The target is an ArnR1-like winged helix-turn-helix domain from a protein of the Asgard group. The site is a largely helical surface where charged side chains lie beside hydrophobic ones, with loops and a strand at its edges.

Target sequence: MIDNGETIESLVDRLGRTKRLILIELTKGEAGYKKLSKKLRIGLDTIRSHIKTGKHSNSLNQLGLIQQEERGWSITESGEKVLEILRKNPEYSSFFFDTTSMEKEN

The binder is a nanobody, numbered sequentially along its chain and not by an antibody scheme.

Starting sequence: EVQLQASGGGLVQAGGSLRLSCAASRSGSVIYSWGWYRQAPGKQRELVASITGTTTTNYPDSVKGRFAISRDNAENTVYLQMNSLKPEDTAVYYCNTETFIGRNFWGQGTQVTVSS

A model of the two together, with the target as the first chain:
């Protein structure tokens, strides 16, 4: 359950582009701040704000959509519900498909 | 990368029930949907149940009302409850996952035989 008095659809509507892209990137595996910063081309302080500390809006962790692991951050059950909606959204669905996920070593 | 282990098949009399299980290995990838398919000798593989996201299920008419798919997130496992089994349900049953990035993985299958 995301929040008393708020639907998942309403919560998704409040998530900005950066938070949405971070969630989508985390579907590809646990990631820490450095990996997310590099992949999304967003500064480390901005990434930390969206993930954990919050600044102008609640962070993904404060919203209960991600949780901290030893080597980064992972998606919670609530985060999966948000991602399900984003995968069906034509503006965001293509970001889930990683055309660069070819073999990384020989 | 996701490895699937299906189990629970066997021999059952018509009218009986079976419950299949499919456990997924940890891979770091987030699973978007689970499916159960079956293939009888000389026939094409067909979908018998799917669950997408947390709640959306789909069944073909041939099994609707008799089969039920469910998932257990804590065990990273999906189940297929098969009731009112008919000889026509005899097949190898396969589980499948699709990750959020669109990659598909298959289990090795488990034989279900329904005697008349």
């Amino acid at each position: 359950m995301i929040d008393n008095g708020e639907t998942i659809e309403s919560l998704v509507d409040r998530l900005g582009r950066t938070k949405r892209l971070i969630l989508i990137e985390l579907t590809k595996g646990e990631a820490g701040y450095k990996k997310l910063s590099k992949k999304l081309r967003i500064g480390l302080d901005t990434i930390r704000s969206h993930i954990k500390t919050g600044k102008h809006s609640n962070s993904l962790n404060q919203l209960g959509l991600i949780q901290q692991e030893e080597r980064g951050w992972s998606i919670t059950e609530s985060g999966e519900k948000v991602l399900e909606i984003l995968r069906k959204n034509p503006e965001y669905s293509s970001f889930f498909f990683d055309t660069t996920s070819m073999e990384k070593e020989n | 990368e996701v490895q699937l282990q299906a189990s629970g098949g066997g021999l059952v009399q018509a009218g009986g029930s079976l419950r299949l299980s499919c456990a997924a290995s940890r891979s770091g990838s987030v699973i978007y949907s689970w499916g159960w398919y079956r293939q009888a000798p000389g026939k094409q593989r067909e979908l018998v149940a799917s669950i997408t996201g947390t709640t959306t299920t789909n069944y073909p008419d041939s099994v609707k009302g008799r089969f039920a798919i469910s998932r257990d997130n804590a065990e990273n496992t999906v189940y297929l409850q098969m009731n009112s089994l008919k000889p026509e349900d005899t097949a190898v049953y396969y589980c499948n996952t699709e990750t959020f990035i669109g990659r598909n993985f298959w289990g090795q299958g488990t034989q279900v035989t329904v005697s008349s």

All structures and outcomes here are model predictions, so experiments might show different effects. Each trial edits the binder and is compared with the current lead, the best design so far.

With glycine 53 to arginine and threonine 54 to valine in CDR2, plus phenylalanine 100 to leucine in CDR3, does the binder still hold on as well as before? No, it is predicted to hold on far less well, and cannot be placed reliably. In the starting design, Gly53 grazes the target's Glu84, Thr54 rests against its Lys81, and Phe100 nestles among its Thr27, Leu83, Glu84, Arg87 and Phe96. With both loops altered, no single edit can be blamed.

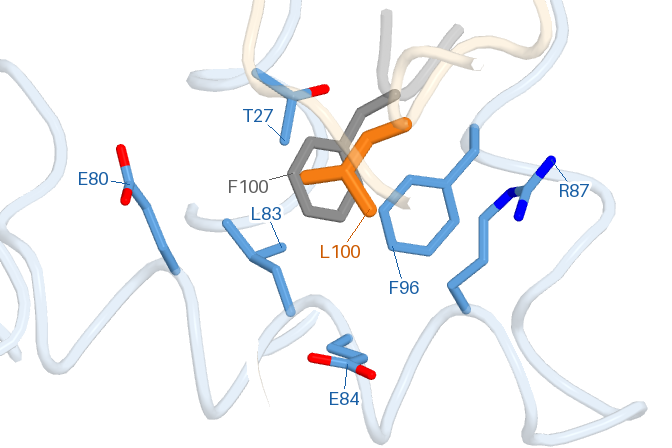
Phenylalanine 100 to leucine near the target's Thr27, Leu83, Arg87 and Phe96, with the old side chain gray, the new one orange and target residues blue. The close-ups each come from a single predicted structure, whose polar contacts are dashed; only those that persist from model to model count as bonds in the text.

How would phenylalanine 100 to valine alone change engagement with the target? It greatly weakens predicted engagement, leaving no dependable bound arrangement. Phe100 supplies broad packing and a backbone hydrogen bond to the target's Arg87. Valine keeps the backbone but has much less reach, and the rest of this interface apparently cannot make up the difference.

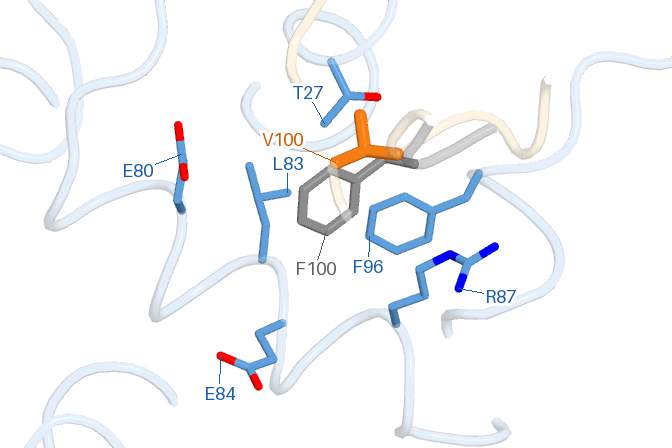
Phenylalanine 100 to valine, overlaid on the earlier pose, with the target's Thr27, Leu83, Arg87 and Phe96.

Is a variant with glycine 28 to alanine and tyrosine 32 to arginine, both in CDR1, likely to gain or lose affinity? It is predicted to lose a great deal, and its position becomes uncertain. Gly28 originally makes a backbone-to-backbone hydrogen bond with the target's Gly29, while Tyr32 lies against the target's Arg87. Arginine there could bring like charges together, though the alanine may also contribute.

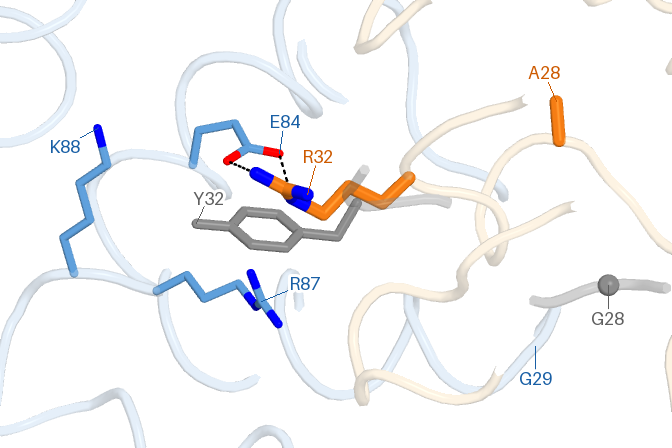
Tyrosine 32 to arginine and glycine 28 to alanine, with the target's Gly29, Glu84, Arg87 and Lys88.

Does phenylalanine 100 to valine, paired with isoleucine 101 to serine, improve or worsen binding? It sharply worsens predicted binding, with no convincing placement. Ile101 in CDR3 leans on the target's Lys28 and Phe96, where a small, polar serine would offer little hydrophobic surface. Since the valine causes a large loss by itself, the serine's own cost is unknown.

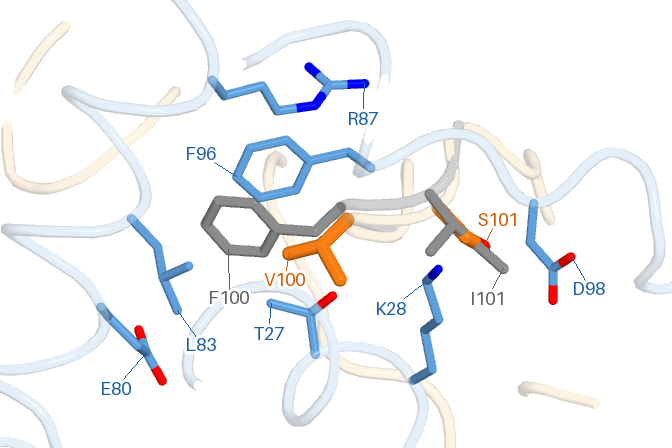
Phenylalanine 100 to valine and isoleucine 101 to serine, overlaid on the earlier pose, with the target's Thr27, Lys28, Arg87 and Phe96.

After glycine 53 to alanine and phenylalanine 100 to valine, is the target held as firmly? No, the modelled hold is much weaker and the binding geometry unresolved. Alanine adds a methyl group where Gly53 only brushes the target's Glu84. Whatever that offers, it appears insufficient to offset the missing ring at position 100.

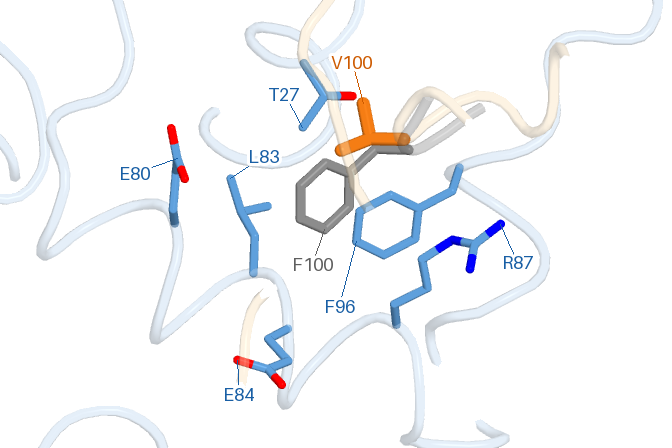
Phenylalanine 100 to valine, overlaid on the earlier pose, beside the target's Leu83, Glu84, Arg87 and Phe96.

What do phenylalanine 100 to tyrosine, isoleucine 101 to phenylalanine and glycine 102 to proline do to engagement? They are predicted to weaken it greatly, and no trustworthy complex emerges. This stretch of CDR3 meets the target's Phe96, with Gly102 skimming its Arg87 and Phe97. An added hydroxyl, a bulkier neighbor or proline's rigid backbone could each disturb the fit.

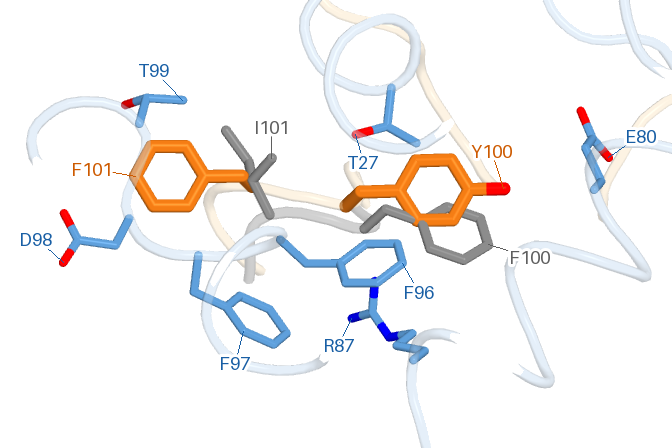
Phenylalanine 100 to tyrosine and isoleucine 101 to phenylalanine, with the target's Thr27, Arg87, Phe96 and Phe97.

Should affinity rise or fall with threonine 56 to proline, isoleucine 101 to valine and arginine 103 to tyrosine? It is expected to fall steeply, with the binder's placement in doubt. Thr56 in CDR2 and Arg103 in CDR3 have no lasting target contact, and valine only trims the side chain beside the target's Lys28 and Phe96. Those contacts hardly explain so large a loss, and altered loop shape is one possibility.

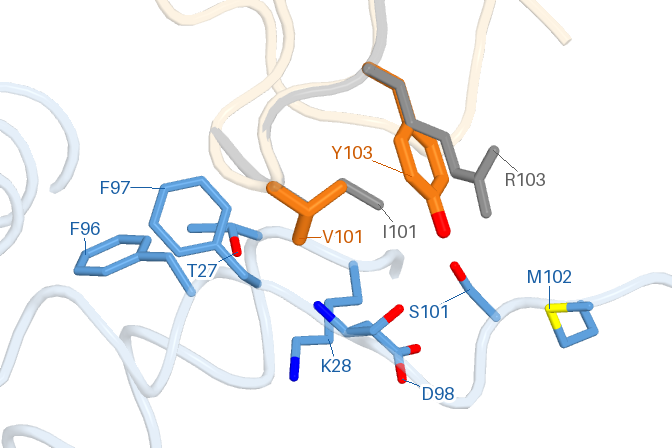
Isoleucine 101 to valine and arginine 103 to tyrosine, overlaid on the earlier pose, with the target's Lys28, Phe96 and Phe97.

Is binding better or worse with glutamate 98 to leucine? It is computed to be far worse, and no bound position stands out. Glu98 in CDR3 forms a salt bridge with the target's Arg87, which uncharged leucine cannot replace. As the only edit, it suggests that this charge pair is an important anchor.

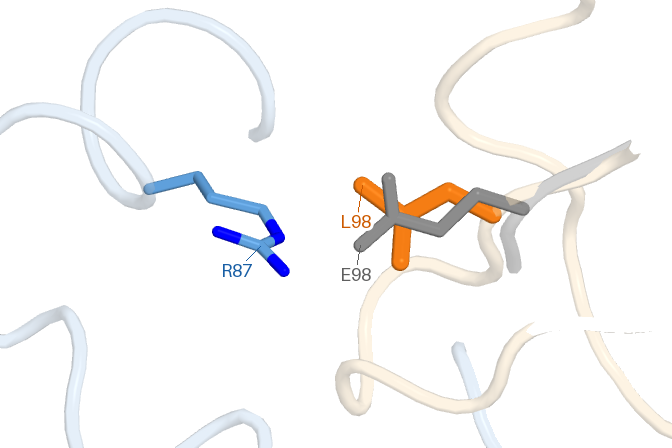
Glutamate 98 to leucine, with the target's Arg87.

Does the threonine 99 to arginine variant keep its grip? No, its predicted grip is far weaker, with no reliable fit. Thr99 in CDR3 makes only glancing contact with the target's Arg87. A long, positive side chain might repel that residue or compete with it for the binder's Glu98.

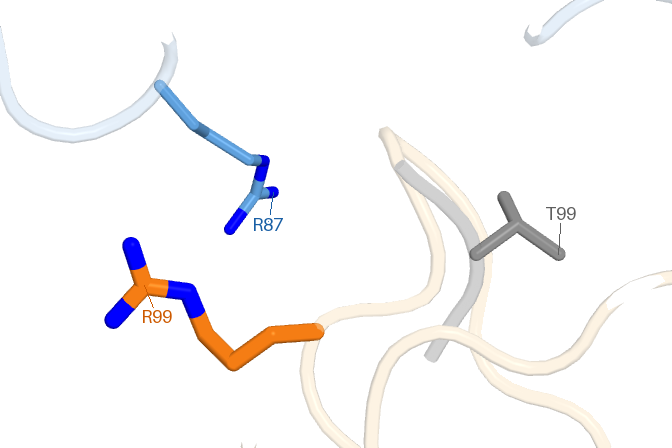
Threonine 99 to arginine, overlaid on the earlier pose, with the target's Arg87.

How does engagement respond to glycine 28 to arginine together with phenylalanine 100 to valine? It weakens greatly in the prediction, and the arrangement is again uncertain. Arginine replaces the flexible glycine that bonds to the backbone of the target's Gly29. In this setting it does not compensate for the smaller side chain at 100, and the starting design remains the current lead.

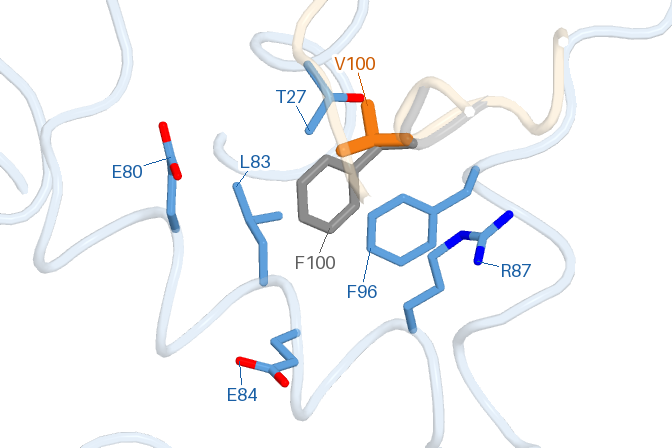
Phenylalanine 100 to valine, overlaid on the earlier pose, near the target's Thr27, Glu80, Arg87 and Phe96.

Would glycine 53 to serine and threonine 55 to valine gain or lose affinity? They are predicted to gain it, and this variant becomes the current lead. Where glycine scarcely reached the target, Ser53 hydrogen bonds to its Glu80, sits against Glu80 and Lys81, and makes a backbone hydrogen bond to Glu84. The binder's Tyr32 and Thr52 also meet Glu84, the latter with a hydrogen bond, while Gly28 and Val30 lose their backbone bonds to the target's Gly29 and Thr27. Position 55 has no persistent contact before or after, so serine is the likelier cause, although it is not tested alone.

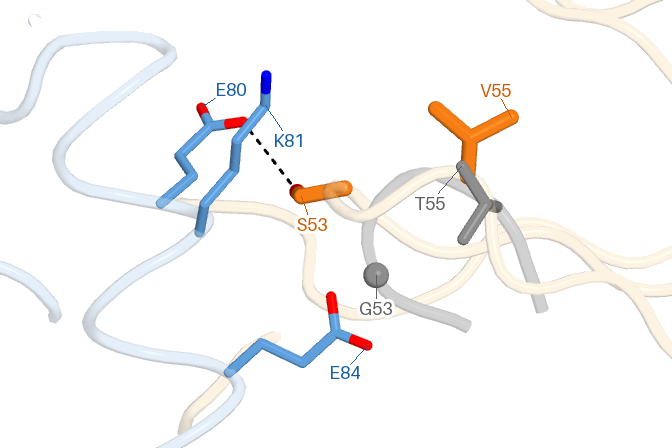
Glycine 53 to serine and threonine 55 to valine, with the target's Glu80, Lys81 and Glu84.

Does serine 53 to alanine help or hurt binding? It helps predicted binding, and the new current lead carries Ala53 and Val55. The hydrogen bond to the target's Glu80 disappears, but the packing against its Glu80 and Lys81 and the backbone bond to its Glu84 remain. A compact side chain seems to be what counts, perhaps because a methyl group fits without the cost of stripping water from a hydroxyl.

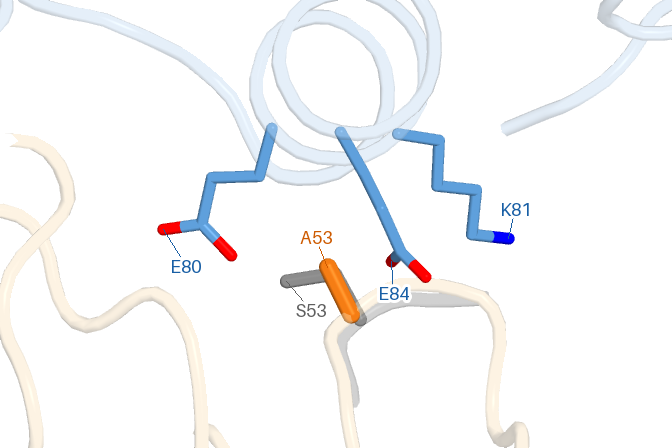
Serine 53 to alanine, with the target's Glu80, Lys81 and Glu84.

On this background, does a variant with phenylalanine 100 to valine and isoleucine 101 to serine hold on as well? No, it is predicted to hold far less well and has no clear placement. In the current lead, Phe100 also reaches the target's Glu80, while Ile101 only brushes its Thr27, Lys28, Phe96 and Phe97. Losing the ring looks more costly, but the paired edits cannot establish that.

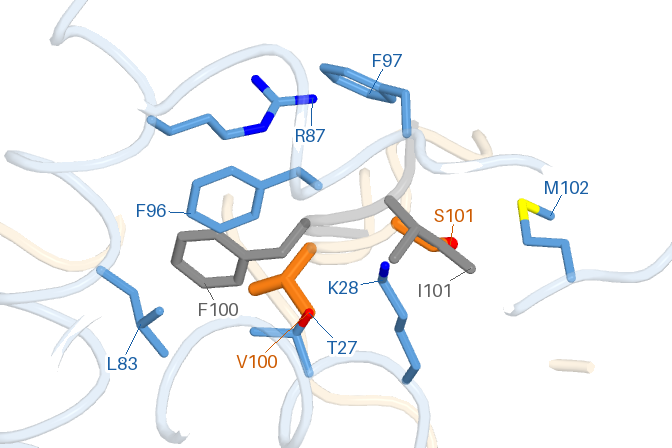
Phenylalanine 100 to valine and isoleucine 101 to serine, overlaid on the earlier pose, with the target's Thr27, Lys28, Phe96 and Phe97.

How would threonine 54 to asparagine and glycine 102 to leucine affect engagement? They weaken modelled engagement. Asn54 keeps threonine's packing against the target's Lys81 and Glu84 and its hydrogen bonds to Glu84, and adds a bond to the Lys81 backbone. Leu102 settles against the target's Phe97, which glycine only skimmed, and the binder's Val30 reaches the target's Ile75. These added contacts do not explain the decline, and neither edit is kept.

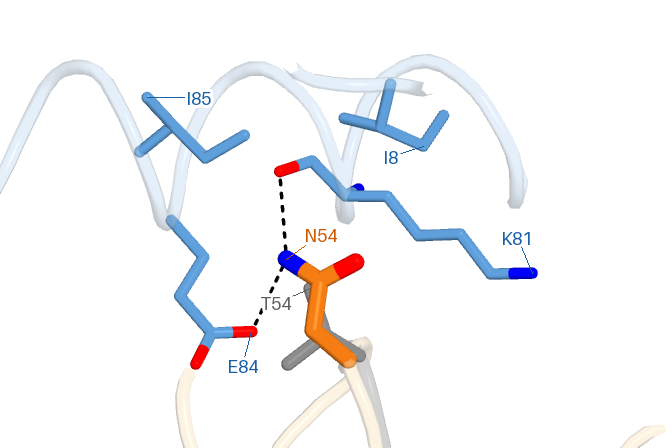
Threonine 54 to asparagine, with the target's Lys81, Glu84 and Ile85.

Is phenylalanine 100 to valine, made alone in the current lead, likely to raise or lower affinity? It is predicted to lower it greatly, leaving the complex poorly defined. Even with Ala53 and Val55 present, the binder seems to rely on the ring that spans the target's surface from Thr27 to Arg87.

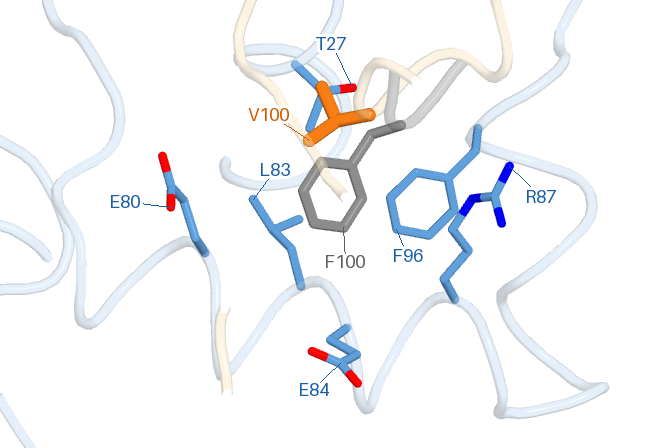
Phenylalanine 100 to valine, overlaid on the earlier pose, among the target's Thr27, Glu80, Leu83, Arg87 and Phe96.

Do threonine 54 to arginine and threonine 56 to arginine improve or worsen binding? They worsen computed binding by a wide margin, and no credible arrangement is found. Thr54 fits against the target's Lys81 and hydrogen bonds to its Glu84, which Thr56 just touches. Arginines might seem suited to a glutamate, but their bulk and the positive charge of Lys81 could outweigh that attraction.

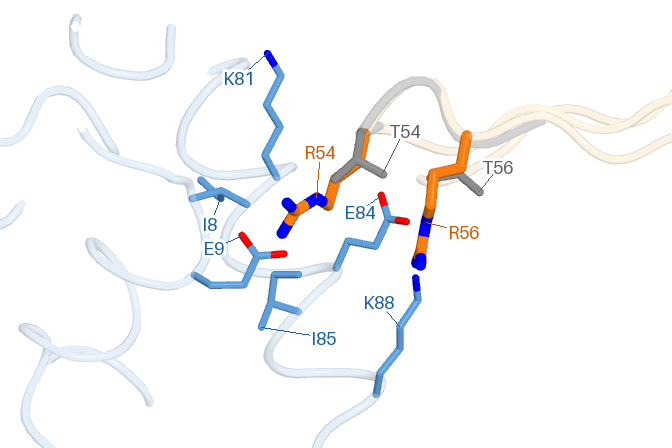
Threonines 54 and 56 to arginine, overlaid on the earlier pose, with the target's Lys81, Glu84 and Lys88.

With glycine 28 to arginine, valine 55 to threonine and phenylalanine 100 to valine, does the binder hold on as well as before? Yes, it is predicted to hold even better, and this becomes the current lead. Gly28 had no stable contact left, whereas Arg28 lies against the target's Glu30 and forms a salt bridge with it. Val100 keeps contact with the target's Thr27 and Phe96 and the backbone bond to Arg87, but gives up the ring's other packing. The binder's Val30 shifts from the target's Glu80 to its Ile75, and position 55 still makes no steady contact.

This sequence differs from the fifth trial's only by Arg28, and from the tenth's only by Ala53. Both of those fare badly, so Val100 appears to be tolerated when the two are present together. Nothing shows that valine is itself better than phenylalanine.

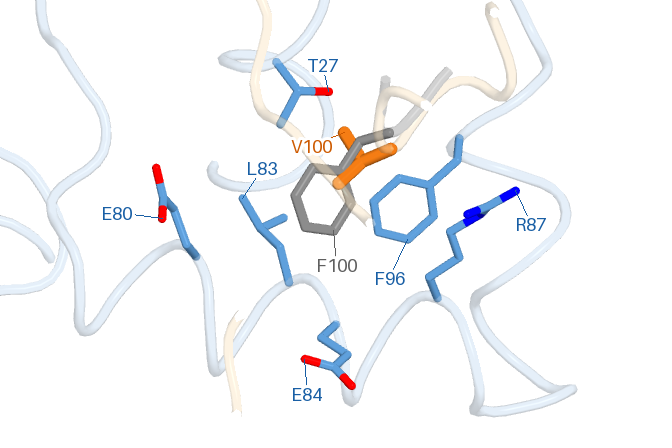
Phenylalanine 100 to valine, with the target's Thr27, Leu83, Arg87 and Phe96.

What happens to engagement with threonine 52 to isoleucine and isoleucine 101 to serine? Predicted engagement drops sharply, and the binder loses its well-defined position. Isoleucine lacks the hydroxyl with which Thr52 in CDR2 can hydrogen bond to the target's Glu84. Serine removes hydrophobic surface that lightly touches the target's Phe96 and Phe97. Either edit could be responsible, and neither is kept.

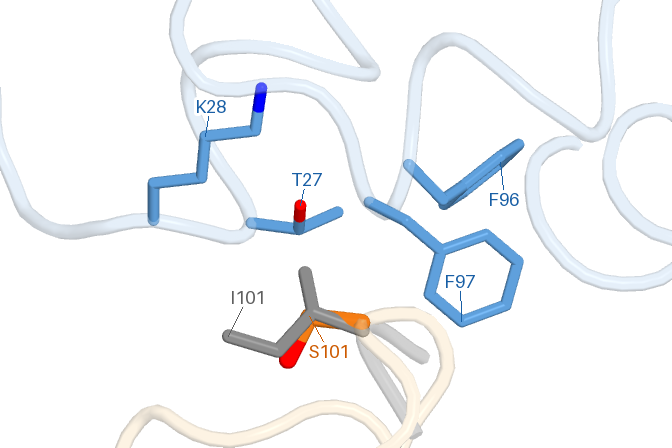
Isoleucine 101 to serine, with the target's Thr27, Lys28, Phe96 and Phe97.

The best design overall comes from the seventeenth trial and differs from the start by Arg28, Ala53 and Val100. Its predicted binding is far better, and its interface is modelled with confidence.

Final sequence: EVQLQASGGGLVQAGGSLRLSCAASRSRSVIYSWGWYRQAPGKQRELVASITATTTTNYPDSVKGRFAISRDNAENTVYLQMNSLKPEDTAVYYCNTETVIGRNFWGQGTQVTVSS

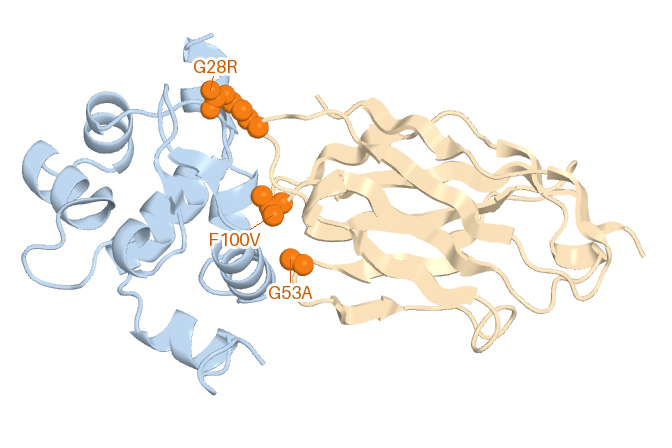
The final complex, with the target pale blue, the binder pale orange and side chains that differ from the start as orange spheres.

The predictions favor a binder that pairs with this target's charges: Arg28 with the target's Glu30, Glu98 with its Arg87, and framework Arg71 with its Glu80. In CDR2 they favor a small side chain at 53, preferably alanine, between threonines that hydrogen bond to the target's Glu84. The binder's Tyr32 covers the target's Glu84, Arg87 and Lys88, its Val30 meets Thr27 and Ile75, and its framework Asn73 bonds to Glu77, although these roles are not tested individually.

At 100, the predictions favor a hydrophobic side chain against the target's Thr27 and Phe96, with valine sufficing only alongside both Arg28 and Ala53. They argue against removing the negative charge at 98 or placing arginine at 99. More tentatively, since those edits come in groups, they discourage arginine at 32, 53, 54 or 56, proline at 56 or 102, and serine at 101.